Q: What is the target, and how does the starting design sit on it?

A: The target is a DUF2247 family protein from Neisseria, possibly one domain of it. All structures and binding changes here are computed, not measured.

Target sequence: MMLKTNDIFFEFISKTWIKYKYMDDALSPLLQKGLVEVGNLLLLSELNDSRVIPAESLFDDIDKEVFINNFHSDDYLNSFQIEEHWINMILFCKNLKSYLPENRSYFVYMILSQTEYGVNFKMYKDREIEYLSENIDKYQQGIIQFKF

Starting design: MKEKYKEEDLTSEGLEEAAEAFEKHGFIEFATFLRVAASLVKNPEDLDEATRKRIVKRLNELIEEYE

The predicted pose of the binder on its target:
Amino acid sequence: MMLKTNDIFFEFISKTWIKYKYMDDALSPLLQKGLVEVGNLLLLSELNDSRVIPAESLFDDIDKEVFINNFHSDDYLNSFQIEEHWINMILFCKNLKSYLPENRSYFVYMILSQTEYGVNFKMYKDREIEYLSENIDKYQQGIIQFKF
Amino acid sequence: MKEKYKEEDLTSEGLEEAAEAFEKHGFIEFATFLRVAASLVKNPEDLDEATRKRIVKRLNELIEEYE
């Protein structure tokens, strides 16, 4: 398991949290429907049910996973405070870890990145192919990466 | 409260202990992150090197502000 942050994220998170203990129920449907394995893909069931991959526009399994397992917190949360988006999405990743297959032979990346109005979530299996740069400090937005 | 943290202190138990101590003394803005990290991290090497150093630096800064 590895937890990785860039400097932009860490400077933000270390100075702005006051009180927060529980994930907002608006995210519960994404969590409670769990995960589904489709061939070699690990997908959020809720997002897989509502999306269609245009096969000719995606080249590898990570691209397919990131296309499906992708959402913005501002589509679910009503808060305009970015701090609430961050804590909710960090707690979402923590809770989603419990849904990962127990006997899996692979690691799973979950990536949170700040956007204009919230936090983006992406998830994909580790296939020893670089999706993000090893040096995430080069990116211009706050990023936290979980490797489960 | 501990006088100074080191990277080897960042075990699951060490992070939870730090979160509790800092929350008790009013440094709650960081305690939630420490508790999430404690639930995920067993050993310091579960954190990447830059993240470990940032956590230790911040923890020690907060101790100095507490006096």
């Amino acid at each position: 398991m590895m937890l990785k942050t860039n400097d932009i994220f860490f400077e933000f998170i270390s100075k702005t949290w006051i009180k927060y203990k529980y994930m907002d129920d608006a995210l519960s449907p994404l969590l409670q429907k769990g995960l589904v394995e489709v061939g070699n893909l690990l997908l959020l069931s809720e997002l897989n049910d509502s999306r269609v991959i245009p096969a000719e526009s995606l080249f590898d399994d990570i691209d397919k996973e990131v296309f499906i397992n992708n959402f913005h917190s501002d589509d679910y949360l009503n808060s305009f405070q970015i701090e609430e988006h961050w804590i909710n999405m960090i707690l979402f990743c923590k809770n989603l870890k419990s849904y990962l297959p127990e006997n899996r032979s692979y690691f799973v990346y979950m990536i949170l990145s700040q956007t204009e109005y919230g936090v983006n979530f992406k998830m994909y299996k580790d296939r020893e192919i670089e999706y993000l740069s090893e040096n995430i400090d080069k990116y211009q937005q706050g990023i936290i990466q979980f490797k489960f | 409260m501990k006088e100074k943290y080191k990277e080897e202190d960042l075990t699951s138990e060490g992070l939870e202990e730090a979160a509790e101590a800092f929350e008790k003394h009013g440094f709650i803005e960081f305690a939630t992150f420490l508790r999430v990290a404690a639930s995920l991290v067993k050993n310091p090497e579960d954190l990447d090197e830059a993240t470990r150093k940032r956590i230790v630096k911040r923890l020690n800064e907060l101790i100095e502000e507490y006096e």

This 67-residue minibinder lays its second helix across target residues including Phe10, Ile87, Ile90 and Phe146. The following loop runs beside the target's N-terminal strand, and the third helix meets the target from Thr5 to Ser14. Each design is compared with the parent sequence, the best so far.

Q: The binder's Phe30, in the second helix, rests against target Phe10 and Ser14. Is F30A predicted to be an improvement?

A: No, a large step backward. The model cannot place this design reliably. Alanine probably leaves a gap where the ring covers the target's Phe10.

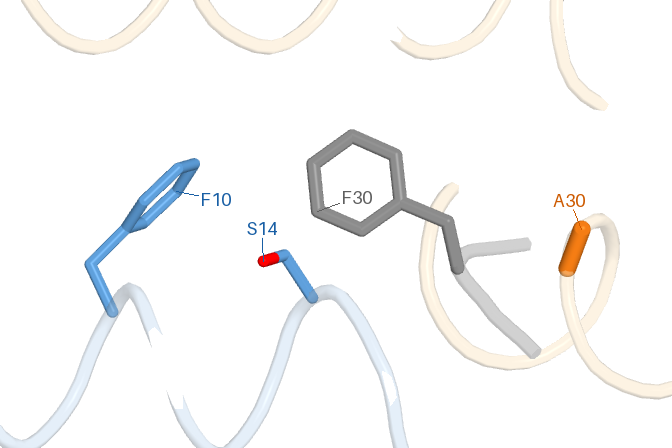
F30A laid onto the parent's pose near target Phe10 and Ser14, with the old side chain gray, the new one orange and target residues blue. The close-ups each come from a single predicted structure, whose polar contacts are dashed; the text goes by what most predictions agree on, which may be fewer bonds.

Q: Binder Phe33, a turn further on, contacts target Leu3, Phe9 and Phe10. What does F33K do to the strength of the complex?

A: It is predicted to weaken it, and no dependable pose emerges. Burying a charge among these nonpolar side chains is likely costly.

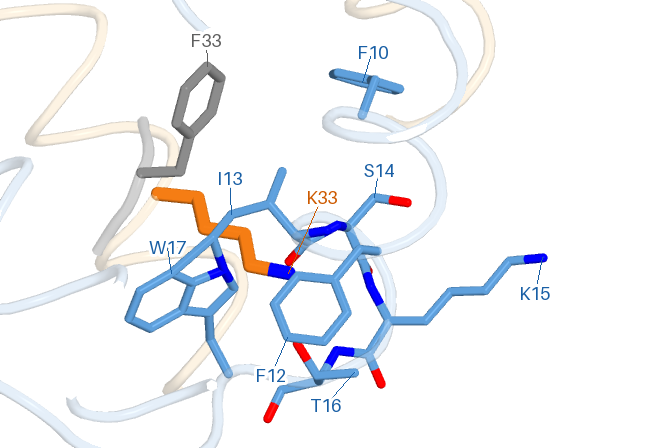
F33K laid onto the parent's pose, with target Phe10 and Phe12 through Trp17.

Q: Thr51, in the binder's third helix, hydrogen-bonds to target Thr5, including its backbone. Does T51L make the association less stable?

A: Yes, the modelled association is less stable and its geometry uncertain. Leucine is bulkier and lacks the hydroxyl that presumably anchors this spot.

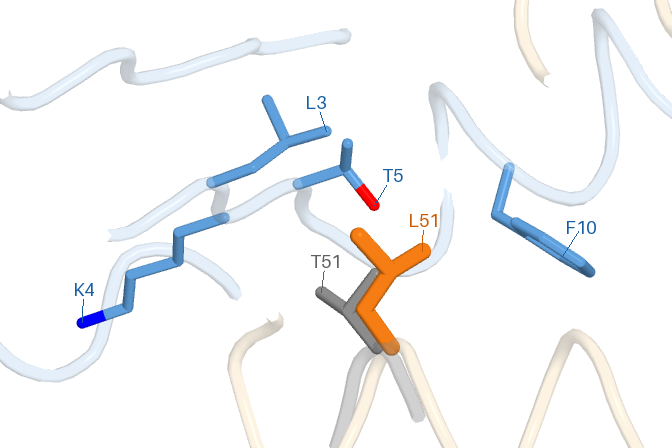
T51L beside target Leu3, Lys4, Thr5 and Phe10.

Q: Leu40, late in the binder's second helix, touches target Met1, Lys97, Phe146 and Phe148. Does binding survive L40F intact?

A: Yes, and it is predicted to improve. The ring keeps both target phenylalanines and reaches Leu3, Ile90 and Lys94, trading away Met1 and Lys97. It probably fills this largely nonpolar hollow better. This design becomes the parent sequence.

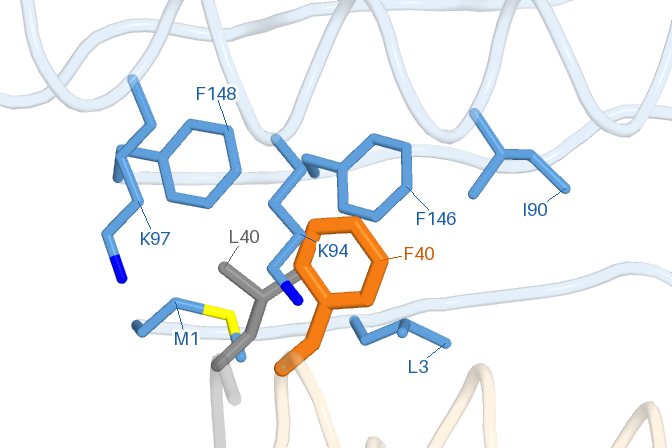
L40F among target Met1, Leu3, Ile90, Lys94, Lys97, Phe146 and Phe148.

Q: His25, in the binder's first helix, has no consistent target contact. Imagine a version differing only by H25K. How would its affinity compare?

A: Its predicted affinity is lower. Lysine finds no lasting partner either, so the contacts leave this unexplained.

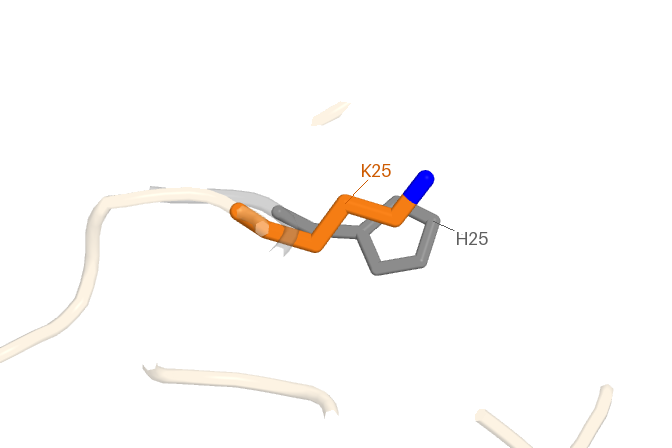
H25K, with no target residue close enough to draw.

Q: The binder's loop residue Glu45 only grazes target Met1 and Met2. Does E45R show enhanced affinity?

A: No, the computed affinity is comparable. Arginine skims the same methionines, suggesting that charge matters little at this edge. The parent sequence stays.

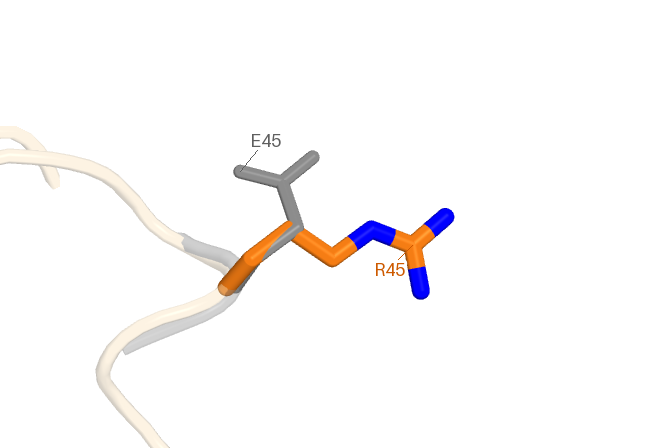
E45R, with no target residue near enough to show.

Q: Next door, binder Asp46 makes a backbone-to-backbone hydrogen bond with target Leu3. Is D46F expected to improve on the parent sequence?

A: No, it is a major setback, with no trustworthy pose. Phenylalanine could make the same backbone bond, so perhaps aspartate helps shape the loop, or the ring lacks room.

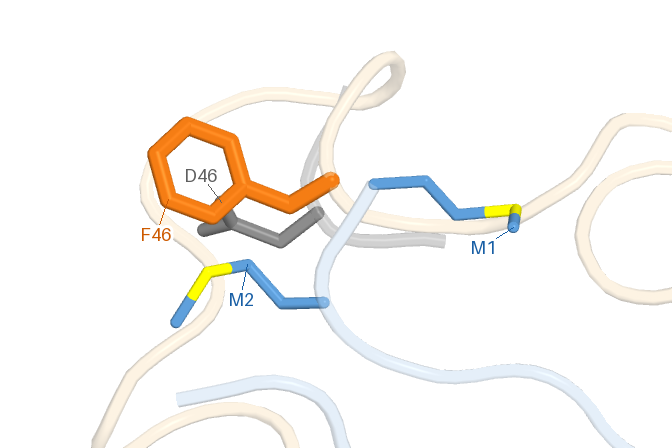
D46F near target Met1 and Met2.

Q: Glu29, early in the binder's second helix, now lies against target Lys15, Thr16 and Trp17. How does E29R affect the strength of the complex?

A: It greatly weakens it in the prediction. Arginine keeps Thr16 and Trp17 and hydrogen-bonds to the Lys15 backbone, while binder Thr51 loses a hydrogen bond to target Thr5. A long, positive side chain seems poorly suited here, possibly because of the nearby target lysine.

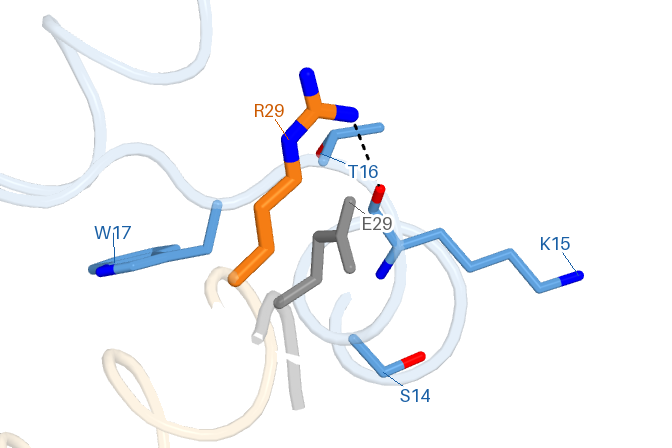
E29R beside target Ser14, Lys15, Thr16 and Trp17.

Q: The binder's loop residue Asp48 touches target Lys4 and pairs backbones with Leu3. Does D48A destabilize the association?

A: Yes, the predicted association is much less stable. Alanine keeps both contacts and adds target Met2, and binder Arg54 gains target Asn6, but Thr51 again loses a bond to Thr5. Aspartate may steady the start of the third helix or complement the lysine's charge.

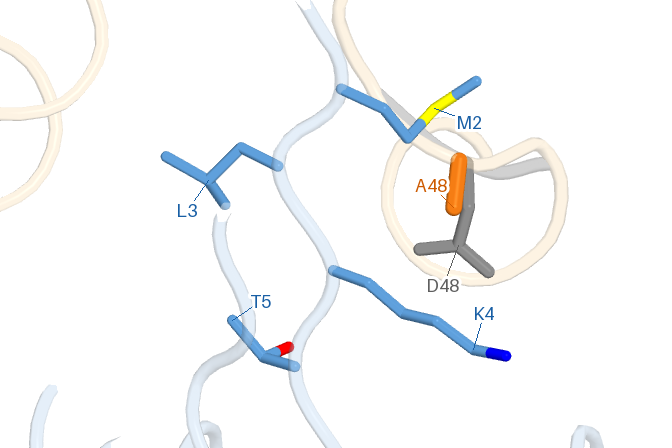
D48A alongside target Met2, Leu3, Lys4 and Thr5.

Q: Back at binder Glu29, against target Lys15, Thr16 and Trp17, does binding come through E29L intact?

A: Yes, and the predicted gain is large. Leucine keeps Thr16 and settles against target Phe12, Ile13, Glu83, Trp86 and Ile87. Binder Ile28, Val36 and Phe40 also pick up target Tyr20, Phe146 and Met1, respectively. Leucine apparently enters a mostly hydrophobic pocket that neither charged residue occupies. The parent sequence now carries L40F/E29L.

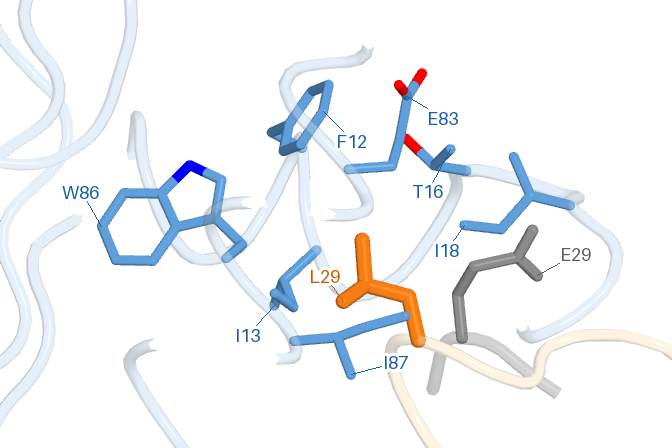
E29L, with the old binder laid onto the new pose, among target Phe12, Ile13, Thr16, Ile18, Glu83, Trp86 and Ile87.

Q: Arg54, in the binder's third helix, forms salt bridges with target Asp7 and Asp137, bonds to the Thr5 backbone and leans on Phe10. How would affinity compare with R54W?

A: It is predicted to be lower. Tryptophan still meets Phe10 and hydrogen-bonds to Asp7, but the salt bridges and Thr5 bond disappear. This acidic patch likely prefers a positive partner.

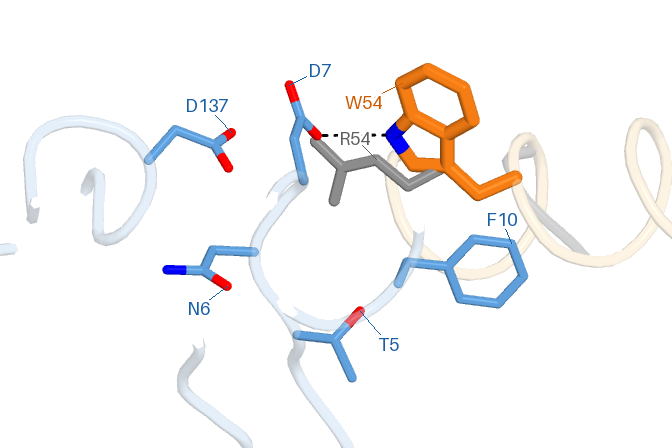
R54W near target Thr5, Asn6, Asp7, Phe10 and Asp137.

Q: Ser39, in the binder's second helix, just brushes target Lys94. Does S39F enhance affinity?

A: No, modelled affinity is similar. The ring rests on Lys94 and binder Phe30 gains a backbone bond to target Ile13, but binder Leu29 loses Thr16 and Phe40 loses Phe146. Gains and losses may cancel, and the swap is not kept.

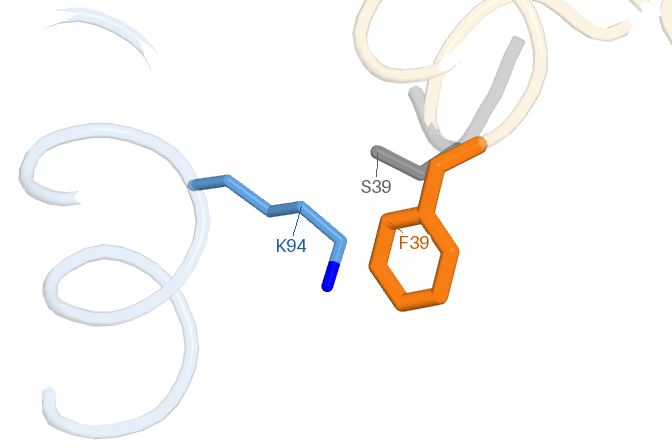
S39F beside target Lys94.

Q: Thr32, in the same binder helix, now sits against target Leu91. Is T32D a predicted improvement?

A: No, a big step backward. Aspartate contacts target Ile87 instead, and binder Val36 loses target Phe146. A carboxylate probably pays heavily for shedding water beside these nonpolar residues.

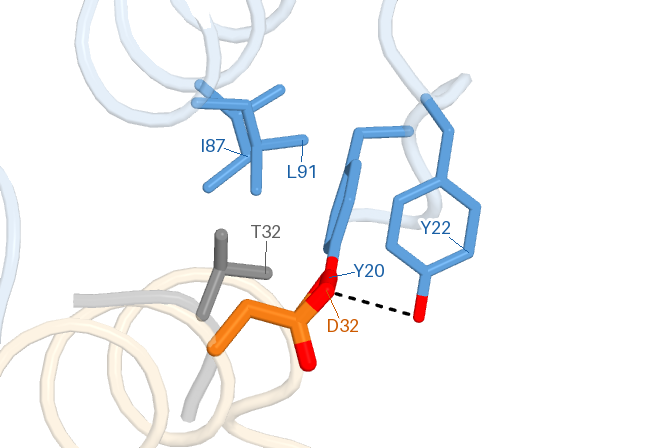
T32D near target Tyr20, Tyr22, Ile87 and Leu91.

Q: Phe27, in the loop before the binder's second helix, lies on target Lys15 and Trp17. What does F27Y do to the complex's strength?

A: Nothing notable is predicted. Tyrosine keeps Lys15 but not Trp17, and binder Phe30 gains a backbone bond to target Ile13. Either aromatic ring seems adequate, and the parent sequence keeps phenylalanine.

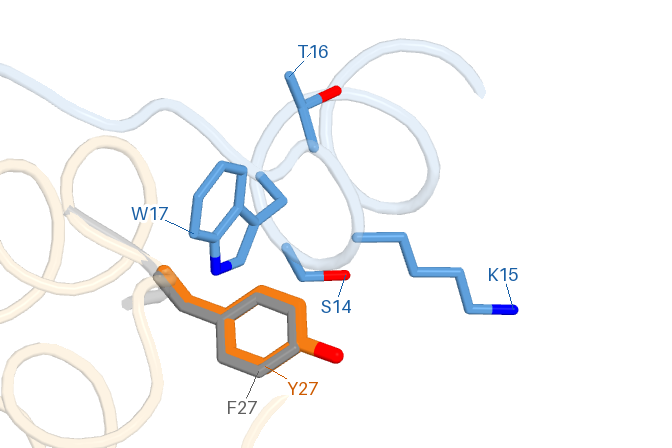
F27Y beside target Ser14, Lys15, Thr16 and Trp17.

Q: Returning to binder Thr32 and its contact with target Leu91, does T32S make the association less stable?

A: Yes, less stable in the model. Serine hardly reaches target Lys21 and Ile87, and binder Phe40 loses target Met1. Both replacements at 32 lack threonine's methyl group, which likely supplies the Leu91 contact. Aspartate's charge may explain its greater cost.

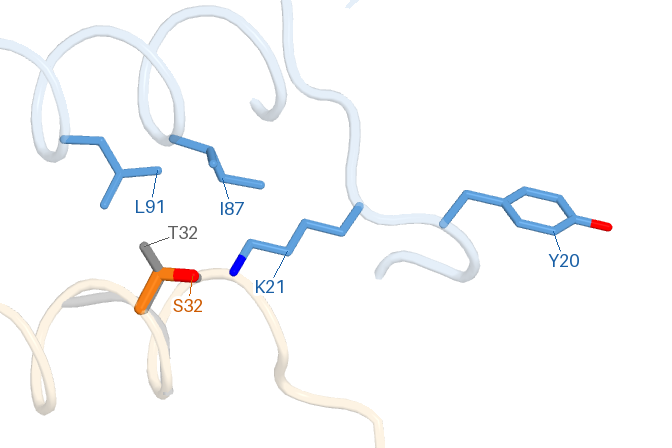
T32S near target Tyr20, Lys21, Ile87 and Leu91.

Q: Ile28 opens the binder's second helix and touches target Tyr20. Does binding survive I28N intact?

A: No, it is predicted to weaken. Asparagine hydrogen-bonds to the backbones of target Ile18 and Lys19 and touches Lys21, which also gains a salt bridge with binder Glu23. These polar additions apparently cannot replace hydrophobic contact with the tyrosine.

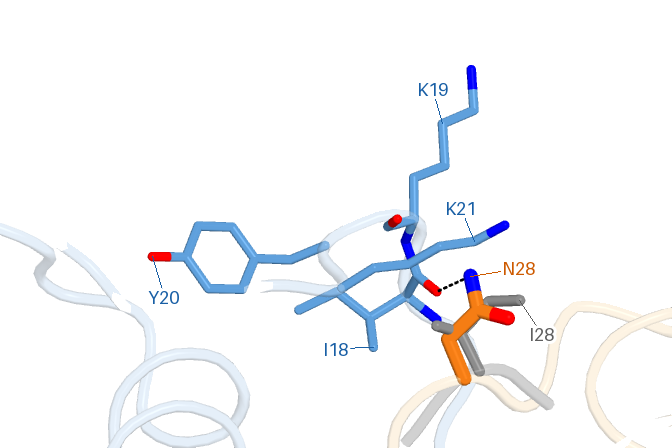
I28N beside target Ile18, Lys19, Tyr20 and Lys21.

Q: Val36, midway along that binder helix, meets target Ile90, Lys94 and Phe146. How would a version with V36I compare in affinity?

A: Its expected affinity is much lower. Isoleucine keeps those neighbours and adds target Phe148, so the contacts alone do not explain the drop. The extra carbon may crowd a snug site.

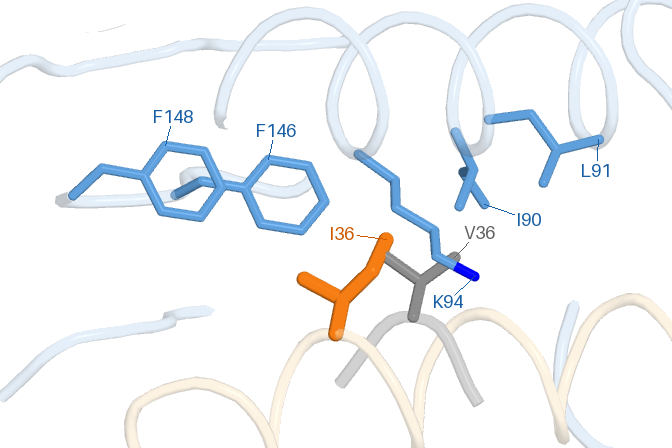
V36I among target Ile90, Leu91, Lys94, Phe146 and Phe148.

Q: Take binder Phe27 again, on target Lys15 and Trp17. Does F27N show enhanced affinity?

A: No, predicted affinity is diminished. Asparagine hydrogen-bonds to the backbones of target Ile13, Ser14 and Thr16, and binder His25 moves against Trp17. A broad ring, as in phenylalanine or tyrosine, seems worth more here than those bonds.

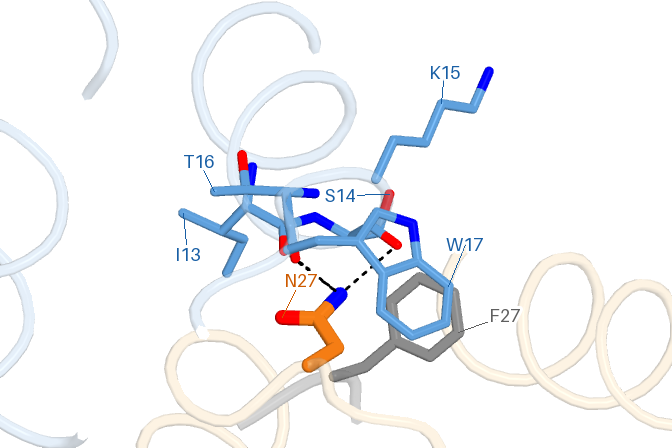
F27N near target Ile13 through Trp17.

Q: And is F27E, replacing the same ring on target Lys15 and Trp17, predicted to improve on the parent sequence?

A: No, it falls far behind. Glutamate scarcely contacts target Thr16 and Trp17. Binder Ile28 and Arg54 gain target Ile87 and Asn6, but Leu29 loses Thr16 and Glu83, and Phe30 loses Ser14. With neither a ring nor asparagine's backbone bonds, it probably unsettles the neighbouring hydrophobic contacts.

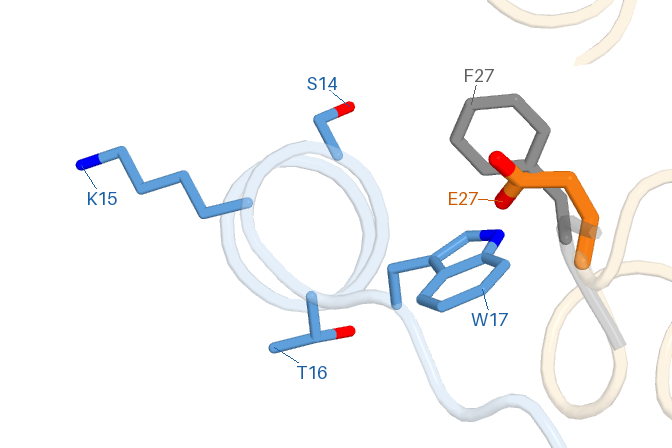
F27E beside target Ser14, Lys15, Thr16 and Trp17.

Q: Which design comes out best overall?

A: The one carrying L40F/E29L. It is predicted to bind far better than the start, with a confidently modelled interface.

Final sequence: MKEKYKEEDLTSEGLEEAAEAFEKHGFILFATFLRVAASFVKNPEDLDEATRKRIVKRLNELIEEYE

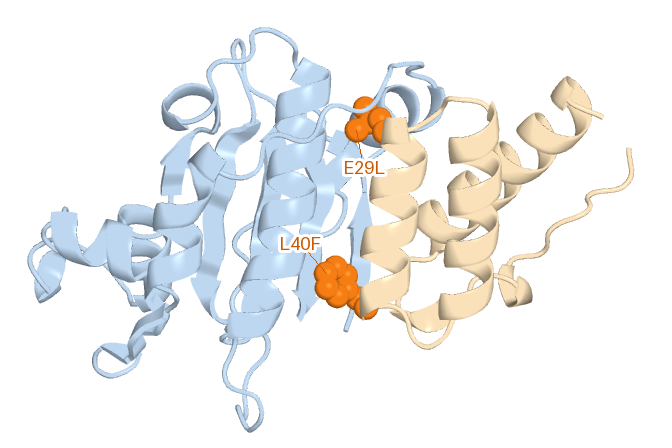
The final complex, with the target pale blue, the binder pale orange and the changed side chains Leu29 and Phe40 as orange spheres.

Q: What does this target want from a binder?

A: The predictions favor a well-fitted hydrophobic face on the binder's second helix: leucine at 29 in the pocket by target Trp86, and phenylalanines at 30 on target Phe10, at 33 by Leu3 and Phe9, and at 40 by Phe146 and Phe148. Around these, they favor an aromatic ring at 27, isoleucine at 28, threonine at 32 and compact valine at 36.

They also favor keeping the binder's polar anchors: Asp46 and Asp48 in the loop that pairs with target Leu3, Thr51 bonding to target Thr5, and Arg54 facing target Asp7 and Asp137. Histidine is preferred to lysine at 25, for unclear reasons, while 39 and 45 tolerate the swaps tried.

The predictions argue against charges at 27, 29, 32 and 33, extra bulk at 36, and trading hydrophobic contact at 27 or 28 for hydrogen bonds. More contacts do not by themselves mean stronger predicted binding.